# Reading a nanobody interface on a deazaflavin-dependent oxidoreductase

The surface this nanobody covers combines a short stretch of strand, several loops and helical segments, with aromatic side chains lying among charged ones. It belongs to the target, a nitroreductase family deazaflavin-dependent oxidoreductase from an Actinomycetes bacterium.

Target sequence: MAFADFEQALSNANQVDLTTVGRVSGEENSRPVWFVQEGETVYLLPVGGSDSQWYKNIVKTPDIRLGARGGEYSARGTPVTDRAKVDEIVDRFRSKYGHRDVEAYYPKRDVAVEVPPPA

Starting nanobody: QVQLVESGGGLVQAGGSLRLSCAASGSTSSIDMMGWYRQAPGKERELVAAIISLEDFTYYADSVKGRFTISRDNAKNTVYLQMNSLKPEDTAVYYCAAMDRLLARLYWGQGTQVTVSS

Every structure and binding outcome here is computed, not measured. Numbering is sequential along each chain and follows no antibody scheme. Mutations are always in the binder, and each mutant is compared with the working design, the best so far.

## The target's strand and neighboring aromatics

Binder L54, in CDR2, rests on target P32 and makes a backbone hydrogen bond to R31. Is binding impaired by L54S?

Prediction: No, it is preserved, and the working design stays unchanged. Serine keeps the hydrogen bond but loses the packing, which suggests that this packing contributes little.

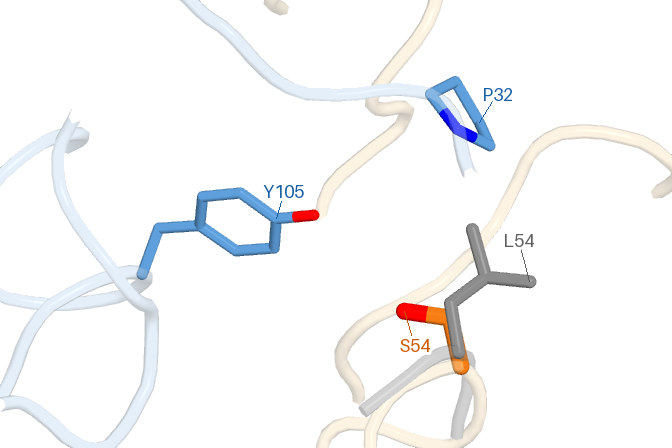
L54S near target P32 and Y105, with the old side chain gray, the new one orange and target residues blue. The close-ups each come from a single predicted structure, whose polar contacts are dashed; some don't hold up in repeat predictions, and the text doesn't count them.

Binder M33, in CDR1, touches target A104 and Y105, while binder L102, in CDR3, meets target N14 and Q15. What do M33L and L102I do to the interaction?

Prediction: They loosen it. L33 keeps only target Y105, and I102 loses a backbone hydrogen bond to target N14. Either altered shape may fit less well.

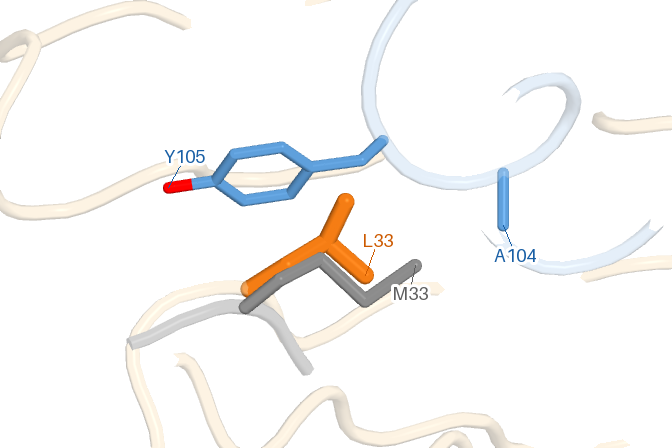
M33L beside target A104 and Y105.

Binder F57 lies against target G48, and binder R101 touches target P32 and forms a backbone hydrogen bond with W34. True or false: F57Y with R101L would favor binding.

Prediction: True, and both enter the working design. Y57 keeps its contact, while L101 retains arginine's contacts and adds packing against target W34 and Y105. Leucine plausibly suits this aromatic patch, though its effect is not isolated.

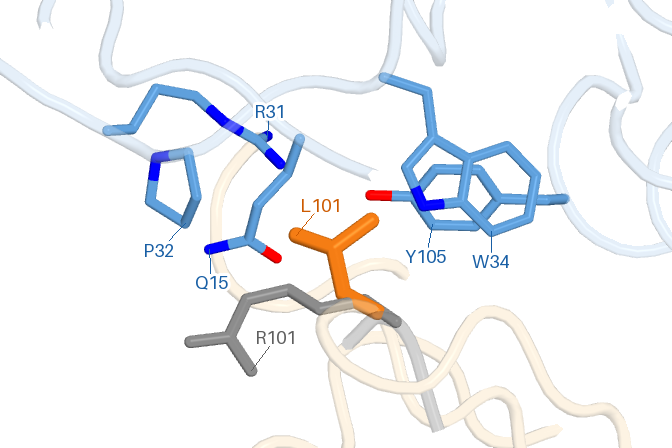
R101L among target Q15, R31, P32, W34 and Y105.

## CDR2 and the loop around target V47

Binder L54 touches target R31 and P32. Binder E55 forms a salt bridge with target R31, leans on V47, and hydrogen-bonds to S52 and W54. Is binding impaired by L54V with E55Y?

Prediction: Yes, severely. No reliable bound arrangement emerges, so contacts cannot explain the result. Replacing glutamate's polar network with a bulky ring is one possible cause.

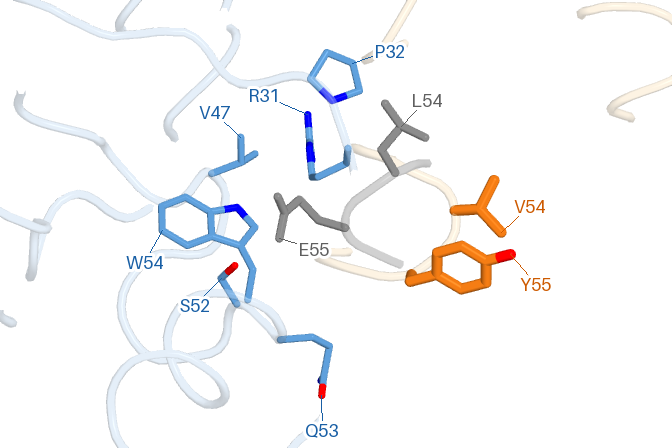
E55Y and L54V laid onto the earlier design's pose, near target R31, P32, V47, S52 and W54.

Binder I52 sits against target V47. Say what I52N does to the interaction.

Prediction: It weakens it. Asparagine leaves target V47 and only grazes R31, suggesting that this position needs nonpolar surface.

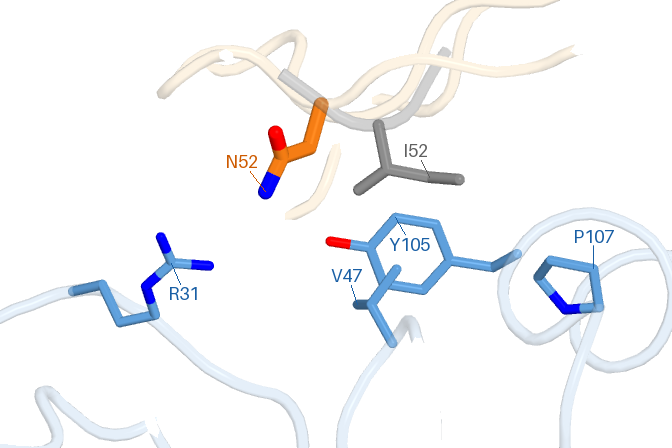
I52N with target R31, V47, Y105 and P107.

## The surface around target W34 and Y105

Binder L101 nestles against target P32, W34 and Y105, and binder L106 against target R100, D101 and A104. True or false: L101I with L106Y would favor binding.

Prediction: False; the pair would disfavor it. I101 keeps leucine's partners, and Y106 trades target R100 for a hydrogen bond to the Y105 backbone. Binder M33, M99 and L102 each lose a contact, so the new shapes may unsettle their neighbors.

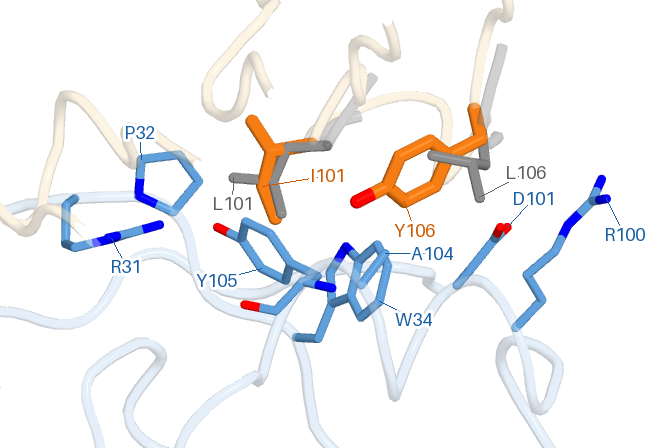
L101I and L106Y with target P32, W34, R100, D101, A104 and Y105.

Binder Y57 touches target G48, and binder L101 occupies the aromatic patch. Is binding impaired by Y57L with L101N?

Prediction: Yes, it is impaired. L57 shifts to target D51, and N101 retains only target P32. Lost packing against the target's rings is a likely contributor.

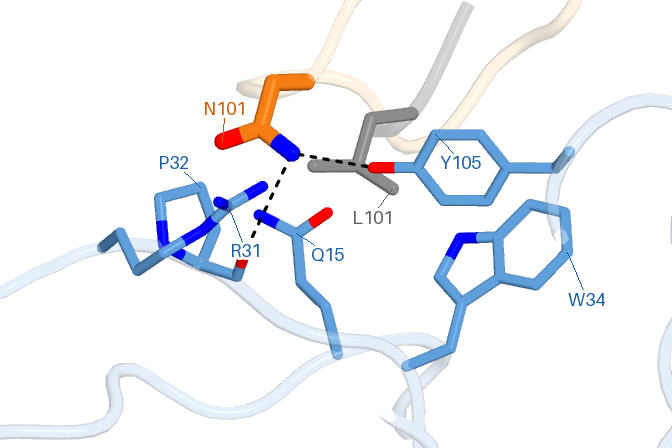
L101N among target Q15, R31, P32, W34 and Y105.

Binder I52 still rests on target V47. What does I52Y do to the interaction?

Prediction: It tightens it, and Y52 joins the working design. Tyrosine keeps target V47, reaches Y105 and P107, and hydrogen-bonds to the Y105 backbone. Its ring appears to span surface that isoleucine cannot reach.

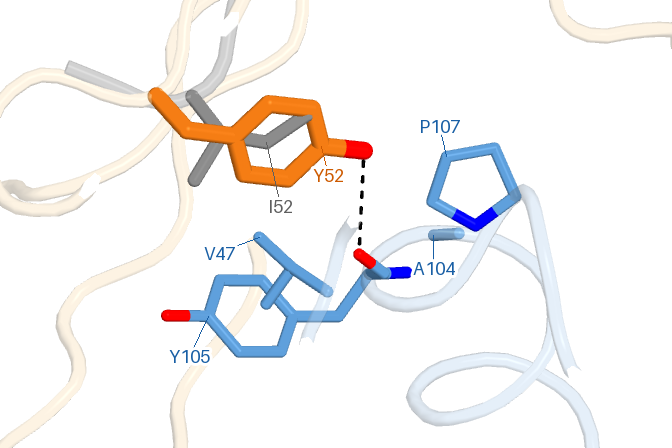
I52Y with target V47, A104, Y105 and P107.

## CDR3 and the loop at target N14 and Q15

Binder L102 makes backbone hydrogen bonds to target N14 and Q15, and binder A104 touches target N14, W34 and Y97. True or false: L102F with A104E would favor binding.

Prediction: False; binding would be about the same, and neither is kept. F102 lies against target Q15 and P32 without those backbone bonds, while E104 adds a hydrogen bond to target N14. Gains and losses may cancel.

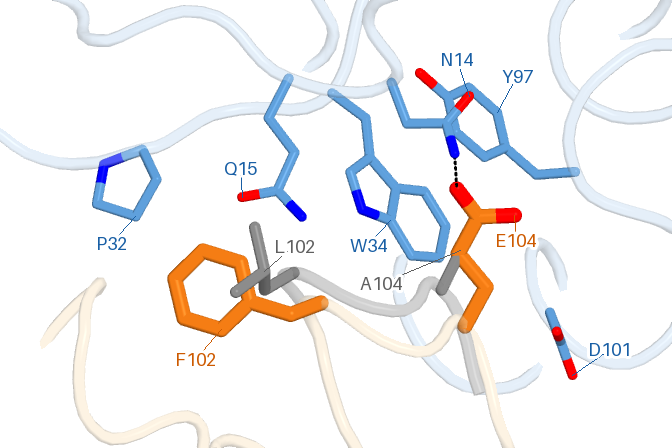
A104E and L102F near target N14, Q15, P32, W34 and Y97.

Binder L101 and A104 both contact target W34. Is binding impaired by L101E with A104K?

Prediction: Yes, greatly. E101 leaves target P32 and W34 and forms a salt bridge with R31, while K104 brings a positive charge near that same arginine. New polar bonds apparently fail to repay the cost of placing charges in a nonpolar patch.

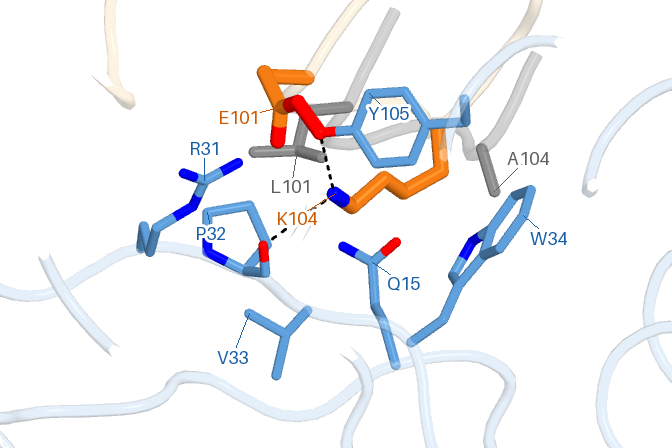
A104K and L101E, with the old binder laid onto the new pose, near target Q15, R31, P32, W34 and Y105.

Binder L102 leans on target Q15, and binder L106 on target D101 and A104. Say what L102A with L106S does to the interaction.

Prediction: The pair strengthens it, and both are carried forward. A102 keeps the backbone bond to target N14, S106 hydrogen-bonds to target D101, and binder W108 regains contact with target R100. Bulk seems unnecessary here, though neither mutation can be credited alone.

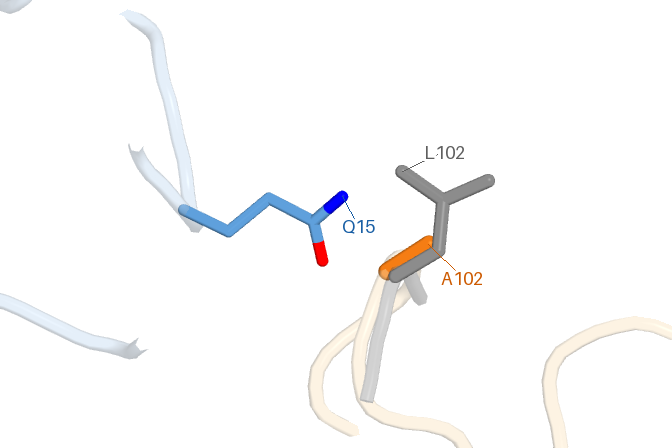
L102A beside target Q15.

## Between target W54 and Y105

Binder M33 touches target Y105, while binder E55 touches target V47 and hydrogen-bonds to S52 and W54. True or false: M33I with E55D would favor binding.

Prediction: False; the pair would strongly disfavor it. I33 still meets target Y105. D55 pairs with target R31 but loses both hydrogen bonds, suggesting that charge cannot substitute for glutamate's reach. M33I may also contribute.

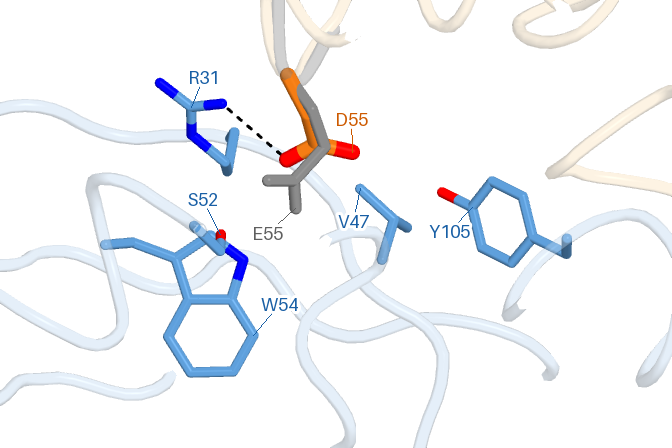
E55D with target R31, V47, S52, W54 and Y105.

Binder Y52 covers target V47, Y105 and P107, and binder L101 covers target P32, W34 and Y105. Is binding impaired by Y52N with L101E?

Prediction: Yes, sharply. The modeled complex is too uncertain to read contacts from. Making both packing residues polar probably removes much of the nonpolar interface.

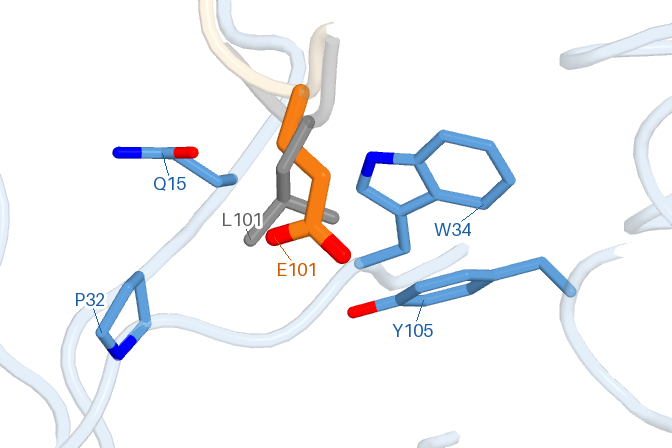
L101E laid onto the earlier design's pose, near target Q15, P32, W34 and Y105.

Binder E55 bonds to target S52 and W54, and binder Y57 rests on target G48. What do E55V and Y57A do to the interaction?

Prediction: They loosen it. V55 merely brushes target R31 and W54, and A57 has no lasting partner. Both side chains are probably too short, and neither can hydrogen-bond.

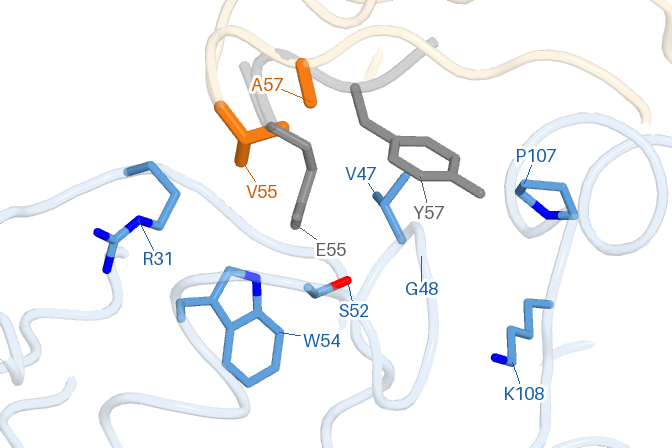
E55V and Y57A near target R31, V47, G48, S52 and W54.

Binder Y52 and L101 both press against target Y105. True or false: Y52D with L101F would favor binding.

Prediction: False; binding would be far weaker. D52 exchanges tyrosine's contacts for a salt bridge with target R31, and F101 keeps target W34 and Y105 but loses P32. The lost packing likely outweighs the new charge pair.

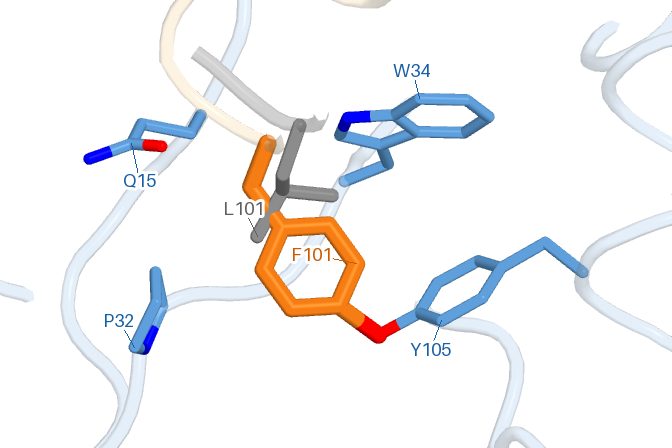
L101F among target Q15, P32, W34 and Y105.

Binder Y52 and E55 both touch target V47, and each also hydrogen-bonds to the target. Is binding impaired by Y52L with E55I?

Prediction: Yes, heavily. The mutant cannot be placed reliably, so its contacts are unknown. Purely aliphatic replacements would presumably forfeit the side-chain hydrogen bonds.

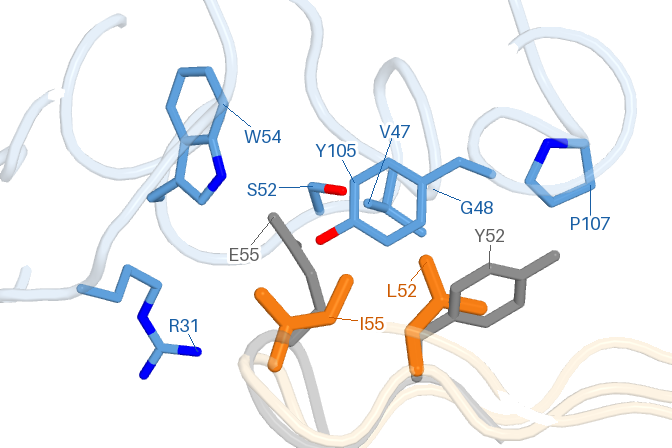
E55I and Y52L laid onto the earlier design's pose, near target V47, S52, W54, Y105 and P107.

## The whole interface

The best design overall carries I52Y, F57Y, R101L, L102A and L106S. It is predicted to bind far better than the starting nanobody, with moderate confidence in its modeled interface.

Final nanobody: QVQLVESGGGLVQAGGSLRLSCAASGSTSSIDMMGWYRQAPGKERELVAAIYSLEDYTYYADSVKGRFTISRDNAKNTVYLQMNSLKPEDTAVYYCAAMDLALARSYWGQGTQVTVSS

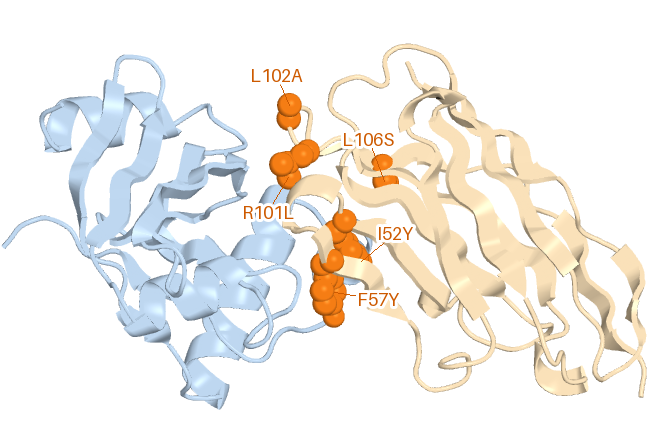
The final complex, with the target pale blue, the binder pale orange and side chains that differ from the start as orange spheres.

The predictions favor a binder that surrounds target Y105 with well-fitted, largely nonpolar side chains. Tyrosine at binder position 52 has the clearest support, from a single mutation that extends packing and adds a hydrogen bond. Leucine is favored at binder 101, against target P32, W34 and Y105, and glutamate at binder 55, reaching target S52 and W54, although both lessons rest on paired mutations.

Around this core, the predictions favor an aromatic ring at binder 57 and small residues at 102, 104 and 106, with serine at 106 bonding to target D101. Binder 54 tolerates serine. They argue against small polar residues at binder 52, polar or charged residues at 101, shorter or nonpolar replacements at 55, and giving up packing or hydrogen bonds for a salt bridge to target R31.